# A two-helix minibinder against an ArsR family regulator

The starting design is a 64-residue minibinder that lays two helices against an ArsR family transcriptional regulator from Nocardiopsis.

Target sequence: MLTSEQRLSAIQRLGRALSDPTRCRLLLALLEGPDYPAGLADRLGLTRQNVSNHLACLRDCGLVHTHARGRQVSYELVDDSLAHALEDLLQVVWGTTQPHETLTPSGEQSRAV

Starting binder: SPAEERERELKARLLQARSNRQNAIRRLARADGEDRERAEREVEDAFEIFFEAAQDYKDFKRSQ

Backbone model:
Amino acid sequence: MLTSEQRLSAIQRLGRALSDPTRCRLLLALLEGPDYPAGLADRLGLTRQNVSNHLACLRDCGLVHTHARGRQVSYELVDDSLAHALEDLLQVVWGTTQPHETLTPSGEQSRAV
Amino acid sequence: SPAEERERELKARLLQARSNRQNAIRRLARADGEDRERAEREVEDAFEIFFEAAQDYKDFKRSQ
């Protein structure tokens, strides 16, 4: 069982990882299985250096790990529980951002125009 | 449609391979000294299957 401090640390590590849009894109790409930095860079339209820097950050946060494959190193999510958590997170209906909005004249928004 | 059926098949293989790799990793974590070498080989074999399932899925999606 995790201590309260260990639970806080785990959540904070996840929060740091998710605060950057490139790291989010990498985690989502790794939901589709392991890949090399070059493959991730190609599929996401990013430089290999940028991808490698962010993968190192994700590894340091404990969210991905590496597996040597010949002369290359592939990355994958650290645990299938993380994959399930990310999939569940994508199902959340967020209440703080409205895709619409706005509208009634009295205050707030302008729907019509 | 045949393309949609193929994509579902490839995704199912990917998800099964992910689960199998996780189970192999859990078995390695519990392996003692005599079983550890075999458990390490199982993790490696499961990874190769998982990596190939991932590449097949991504290659199929790119071809669509």
């Amino acid at each position: 069982m995790l201590t309260s401090e260990q639970r806080l640390s785990a959540i904070q590590r996840l929060g740091r990882a998710l605060s950057d849009p490139t790291r989010c894109r990498l985690l989502l790409a790794l939901l589709e299985g392991p890949d090399y930095p070059a493959g991730l860079a190609d599929r996401l339209g990013l430089t290999r250096q940028n991808v490698s820097n962010h993968l190192a950050c994700l590894r340091d946060c404990g969210l991905v790990h590496t597996h040597a494959r010949g002369r290359q190193v592939s990355y994958e999510l650290v645990d299938d529980s993380l994959a399930h958590a990310l999939e569940d997170l994508l199902q959340v209906v967020w209440g703080t951002t409205q895709p619409h909005e706005t509208l009634t004249p009295s205050g707030e928004q302008s729907r019509a125009v | 449609s045949p393309a949609e059926e193929r994509e579902r098949e490839l995704k199912a293989r990917l998800l099964q391979a992910r689960s199998n790799r996780q189970n192999a990793i859990r078995r390695l974590a519990r392996a003692d000294g005599e079983d550890r070498e075999r458990a390490e080989r199982e993790v490696e074999d499961a990874f190769e299957i998982f990596f190939e399932a991932a590449q097949d899925y991504k290659d199929f999606k790119r071809s669509q």

The binder's second helix gathers Phe47, Phe50 and Phe51 around Pro34, in a target loop, while Lys58 pairs with the target's Asp35. On the first helix, Arg21 reaches the target's strand residues His67 and Glu76, and Arg18, Gln22 and Arg26 face a target helix bearing Asp80 and Glu87.

All structures and binding changes here come from computer prediction, not from experiment. Each mutant is built on the best design so far, the baseline, and compared with it.

## The acidic patch and the rim of the proline loop

The first mutant puts arginine in place of Gln22 and glutamate in place of Asp59, and is predicted to be damaging. Arg22 gains a salt bridge to the target's Asp79 but gives up glutamine's hydrogen bond to the Asp80 backbone. Position 59 loses its salt bridge to the target's Arg43, and Arg18 loses its own to Glu87. The new ion pair may not repay these losses, though either substitution could be responsible.

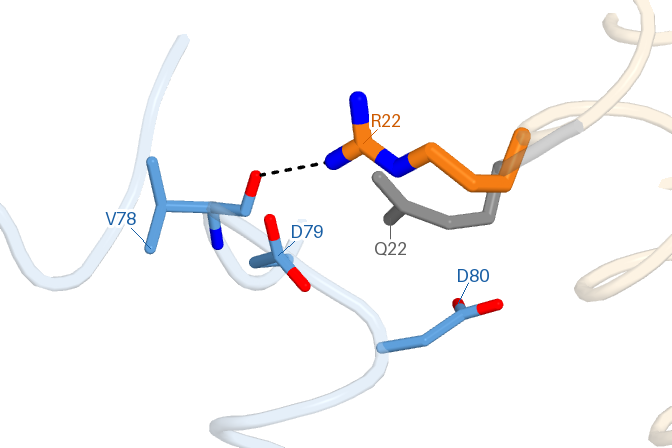
Arginine (orange) in place of Gln22 (gray), with target residues Val78, Asp79 and Asp80 in blue. Only one of the repeated predictions is pictured each time, with dashes for its possible hydrogen bonds; some don't hold up in repeat predictions, and the text doesn't count them.

Isoleucine in place of Phe50 is predicted to be damaging. The phenyl ring rests against both Gly33 and Pro34 of the target, whereas isoleucine reaches only the proline. Glycine has no side chain, and a broad, flat ring probably covers its backbone better than a branched group can.

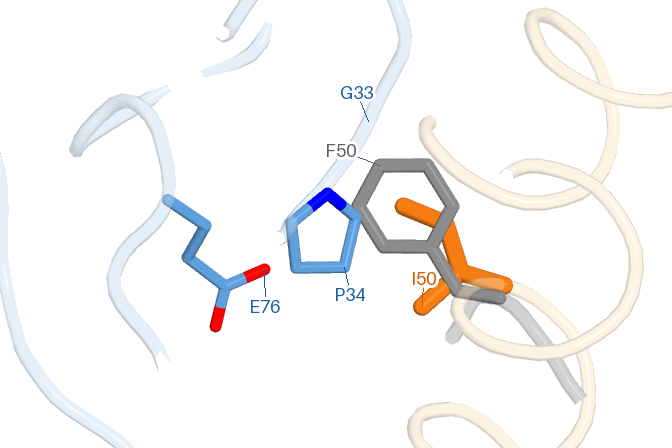
Isoleucine in place of Phe50, with the target's Gly33, Pro34 and Glu76.

With isoleucine in place of Arg62, near the end of the second helix, the predicted effect is damaging. Arg62 lies close to the target's Arg43, so removing its charge might seem to relieve a repulsion. Yet the mutant cannot be placed reliably on the target, and the contacts do not explain why.

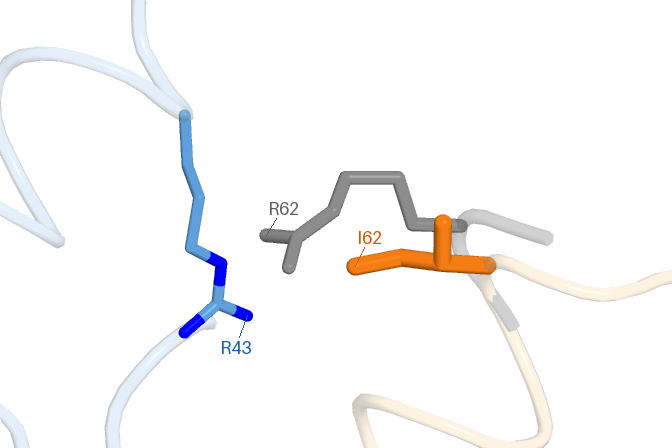
Isoleucine in place of Arg62, with the target's Arg43.

## The strand surface and the loop beside it

The next mutant combines glutamine in place of Arg21, lysine in place of Gln22, tryptophan in place of Tyr57 and leucine in place of Arg62. It is predicted to be damaging. The replaced residues supply links to the target's His67, Glu76, Asp80 and Glu32, so both binder helices are disturbed at once. No dependable arrangement emerges, and the blame cannot be divided.

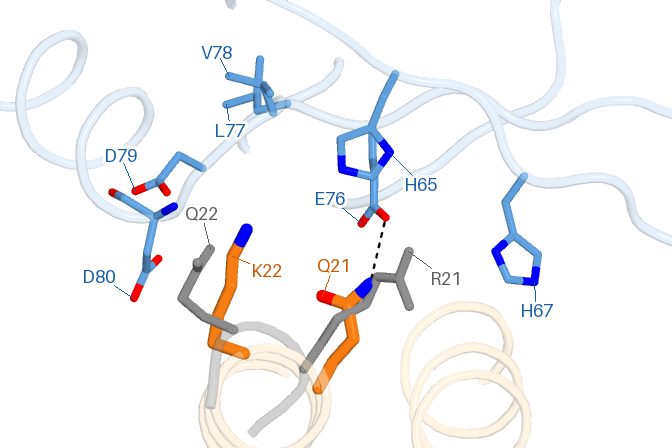
Lysine in place of Gln22 and glutamine in place of Arg21, with target residues including His67, Glu76 and Asp80.

Tyrosine in place of Arg21 is predicted to be advantageous, and becomes part of the baseline. Arginine offers a hydrogen bond to the target's His67 and a salt bridge to Glu76. Tyrosine hydrogen-bonds to both and also lies against them. A ring with a polar tip seems to suit this strand surface, even though the binder's Gln22 loses its bond to the Asp80 backbone.

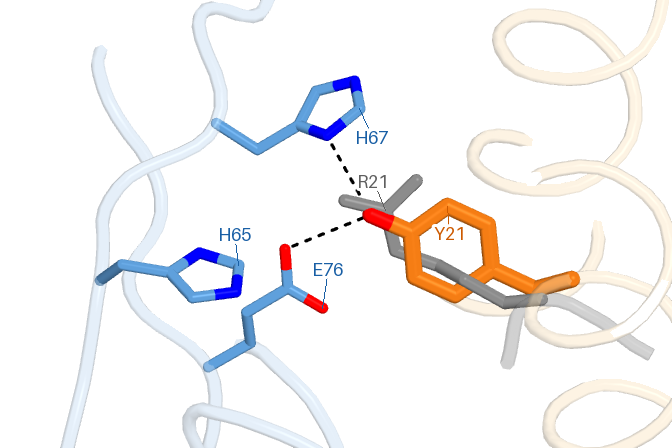
Tyrosine in place of Arg21, with the target's His65, His67 and Glu76.

Aspartate in place of Tyr21, phenylalanine in place of Val43, leucine in place of Glu48 and lysine in place of Ala54 are together predicted to be severely damaging. The modelled complex is too uncertain to show new contacts. Val43 has no stable partner to lose, but leucine cannot keep Glu48's salt bridge to the target's Arg69, and aspartate lacks tyrosine's reach. Lysine may also be too large for the spot where Ala54 meets the target's Gly33. Any of these could contribute.

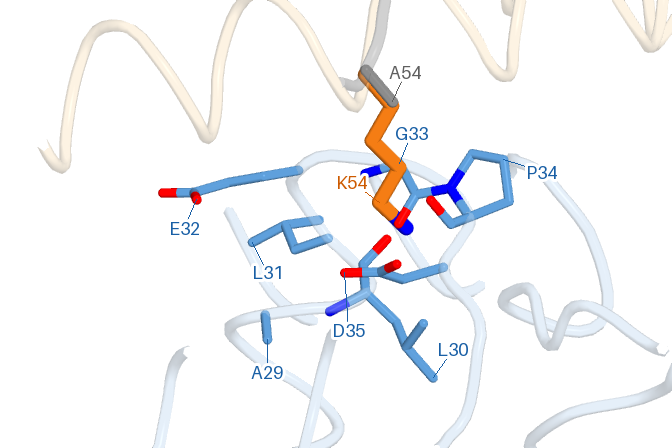
Lysine in place of Ala54, overlaid on the earlier design's pose, with target residues Ala29 through Asp35.

Arginine in place of Lys58, on the second helix, is predicted to be advantageous and is carried forward. It keeps the salt bridge to the target's Asp35 and the hydrogen bond to the Pro34 backbone, while trading contacts with Glu32 and Gly33 for packing against Asp35. The charge is unchanged, so the benefit may come from how arginine's flat guanidinium group fits the loop.

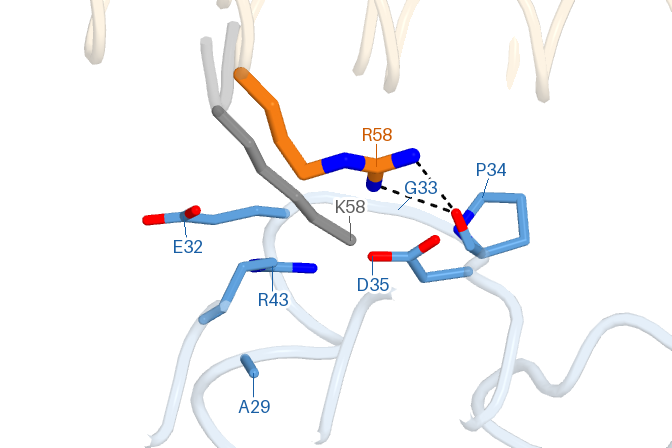
Arginine in place of Lys58, with target residues including Pro34, Asp35 and Arg43.

A mutant with methionine in place of Tyr21, isoleucine in place of Gln22, leucine in place of Phe51 and leucine in place of Arg58 is predicted to be highly damaging. It finds no clear position on the target. These nonpolar side chains cannot reproduce Tyr21's hydrogen bonds or Arg58's salt bridge, and the ring at 51 is gone too. The combined loss is a plausible cause.

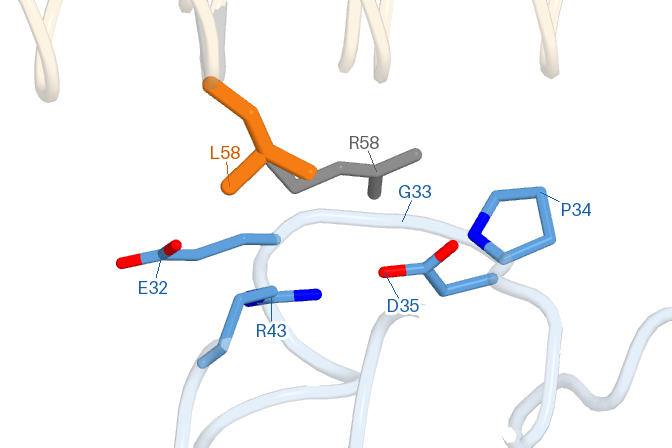
Leucine in place of Arg58, overlaid on the earlier design's pose, with the target's Glu32 through Asp35 and Arg43.

## The rings around the target's Pro34

Threonine in place of Phe50 is predicted to be damaging. Like isoleucine, it still touches the target's Pro34 but no longer covers Gly33. A polar and a nonpolar replacement now share the same loss, which suggests that size and shape matter here beyond simple greasiness.

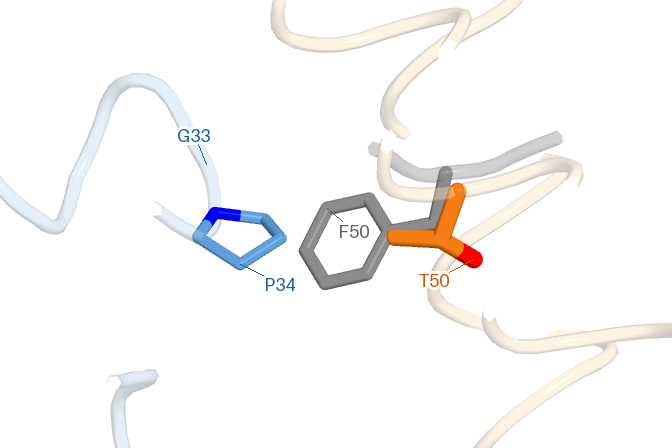
Threonine in place of Phe50, with the target's Gly33 and Pro34.

For glutamine in place of Phe51 with tyrosine in place of Ala54, the predicted effect is severely damaging. Phe51 normally nestles among the target's Pro34, Tyr36, Arg69 and Ser74, and Ala54 sits against Gly33. Glutamine may fill the first site poorly, and tyrosine may crowd the second. Without a trustworthy model of the complex, both remain guesses.

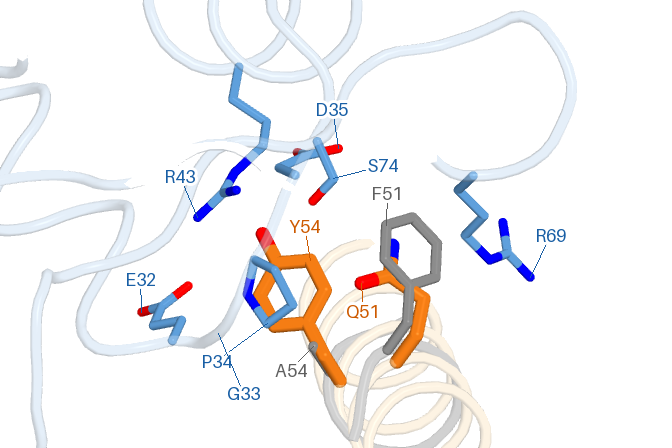
Glutamine in place of Phe51 and tyrosine in place of Ala54, overlaid on the earlier design's pose, with target residues including Gly33, Pro34 and Arg69.

## Across from the target's Glu76

Lysine in place of Ile25, on the first helix, is predicted to be advantageous and joins the baseline. Isoleucine makes no lasting contact, and lysine only grazes the target's Glu76 and Val78. A positive charge near this acidic surface may help, but such light contact does not fully explain the gain.

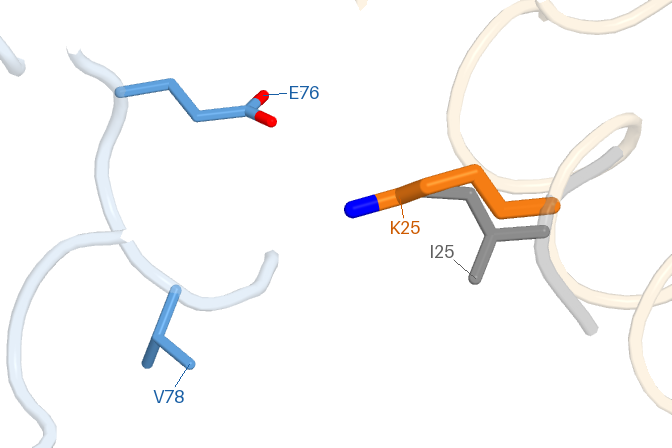
Lysine in place of Ile25, with the target's Glu76 and Val78.

Next come arginine in place of Tyr21 and glycine in place of Ala54, a pair predicted to be advantageous. Both are kept. Arg21 recovers its original links to the target's His67 and Glu76, and the binder's Gln22 gains hydrogen bonds to Asp79 and the Asp80 backbone. Gly54 only brushes the target's Glu32 and Gly33. Since tyrosine outperformed arginine earlier, the gain may come from glycine making room at the loop, or from the changed surroundings of position 21.

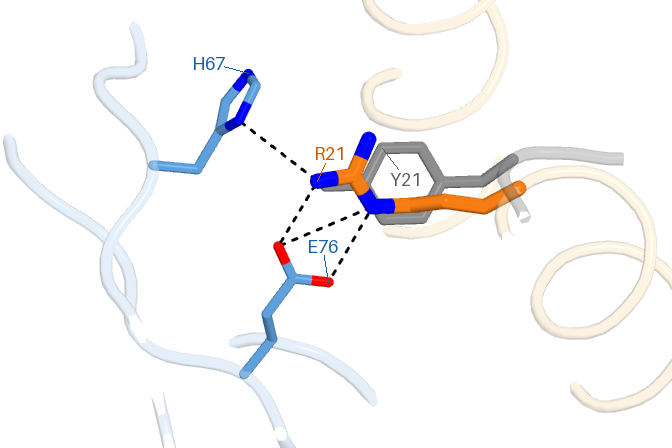
Arginine in place of Tyr21, with the target's His67 and Glu76.

Leucine in place of Glu7, aspartate in place of Asn20, glutamate in place of Arg21 and aspartate in place of Arg26 are jointly predicted to be advantageous, and all enter the baseline. Positions 7, 20 and 26 have no persistent target contact just before or after the change. Glu21 gives up arginine's bonds and sits near the target's like-charged Glu76, which looks unfavorable. However, the binder's Lys25 now forms a salt bridge with Glu76. Lysine appears to inherit arginine's job, though no single substitution can be credited.

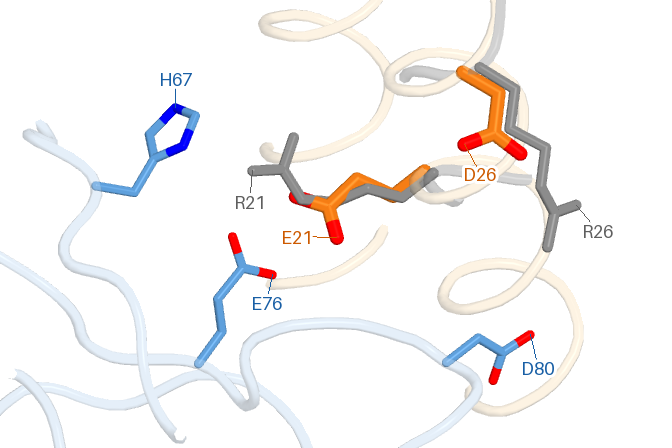
Glutamate in place of Arg21 and aspartate in place of Arg26, with the target's His67, Glu76 and Asp80.

## From the target's Glu32 across to the strands

Alanine in place of Tyr57 is predicted to be damaging. Tyrosine leans from the second helix onto the target's Glu32, which alanine's methyl group does not reach. The neighboring Arg58 also loses touch with Glu32, so the ring probably helps seat this end of the helix.

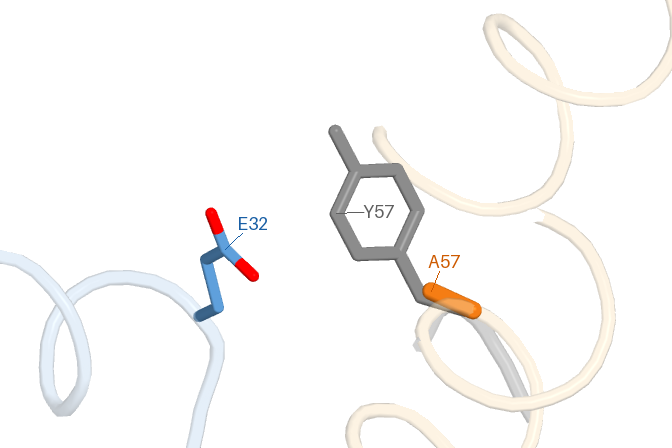
Alanine in place of Tyr57, with the target's Glu32.

Combining leucine in place of Phe47 with tyrosine in place of Phe51 is predicted to be strongly damaging. Leu47 retains the target's Pro34 and His67 but loses Glu76. Tyr51 keeps Pro34 and Tyr36 and picks up Asp35, but leaves Arg69 and Ser74. The binder's Arg58 also drops its hydrogen bond to the Pro34 backbone. Though conservative on paper, the pair seems to loosen the bridge between the target's loop and strands.

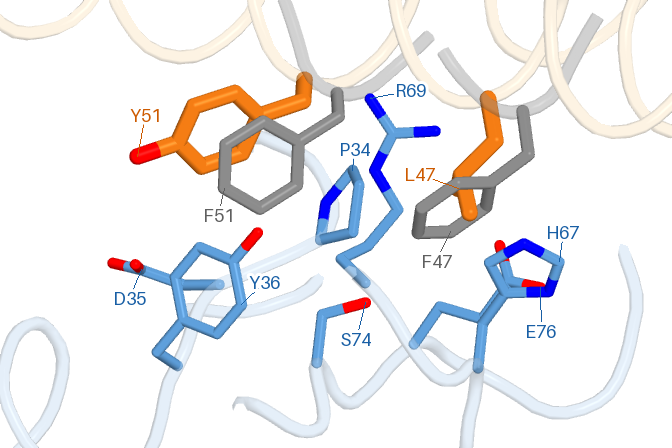
Tyrosine in place of Phe51 and leucine in place of Phe47, with target residues including Pro34, Arg69, Ser74 and Glu76.

Histidine in place of Glu21, valine in place of Lys25, arginine in place of Asp26 and lysine in place of Arg58 make a set predicted to be damaging. His21 hydrogen-bonds to the target's Glu76, but Val25 cannot maintain the salt bridge there, and position 26 remains unengaged. Lys58 still pairs with the target's Asp35, while losing the packing against it and a hydrogen bond to the Glu32 backbone. The result fits the earlier single substitutions at 25 and 58, without isolating either.

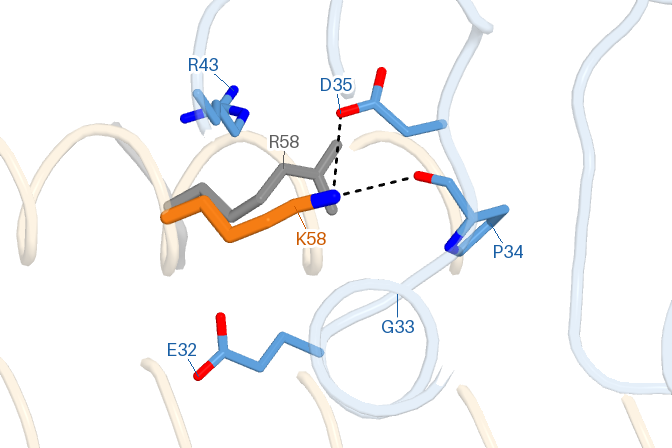
Lysine in place of Arg58, with the target's Glu32 through Asp35 and Arg43.

## The whole interface

The best design is the baseline established when glutamate arrives at position 21. It differs from the start by Leu7, Asp20, Glu21, Lys25, Asp26, Gly54 and Arg58. Its interface is confidently modelled and predicted to be far better than the original.

Final binder: SPAEERLRELKARLLQARSDEQNAKDRLARADGEDRERAEREVEDAFEIFFEAGQDYRDFKRSQ

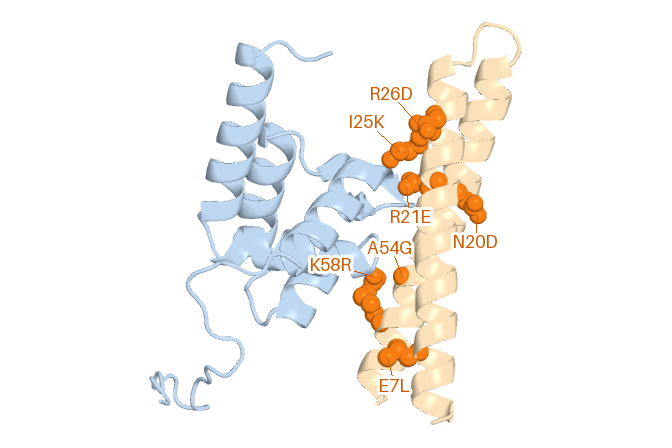
The final complex, with the target in pale blue, the binder in pale orange and side chains that differ from the start as orange spheres.

The predictions favor a binder that surrounds the target's Pro34 with phenylalanines at 47, 50 and 51. The evidence is cleanest at 50, since the others change only in combination. Further along that helix, they favor tyrosine at 57 against the target's Glu32, arginine at 58 to engage Asp35 and the loop backbone, and probably a very small residue at 54.

On the first helix, the favored designs give the target's Glu76 a partner: tyrosine or arginine at 21, or lysine at 25. They also keep Gln22 beside the target's Asp80. Around these sites, the binder's Arg18, Glu48 and Lys61 form salt bridges, though none is tested alone.

The predictions argue against shrinking the rings at 50 and 57, and against a nonpolar replacement for Arg62, despite its lack of an obvious partner. More tentatively, they disfavor adding bulk at 54 or exchanging the polar contacts with the target's Asp35, Arg69 and Glu76 for greasy side chains.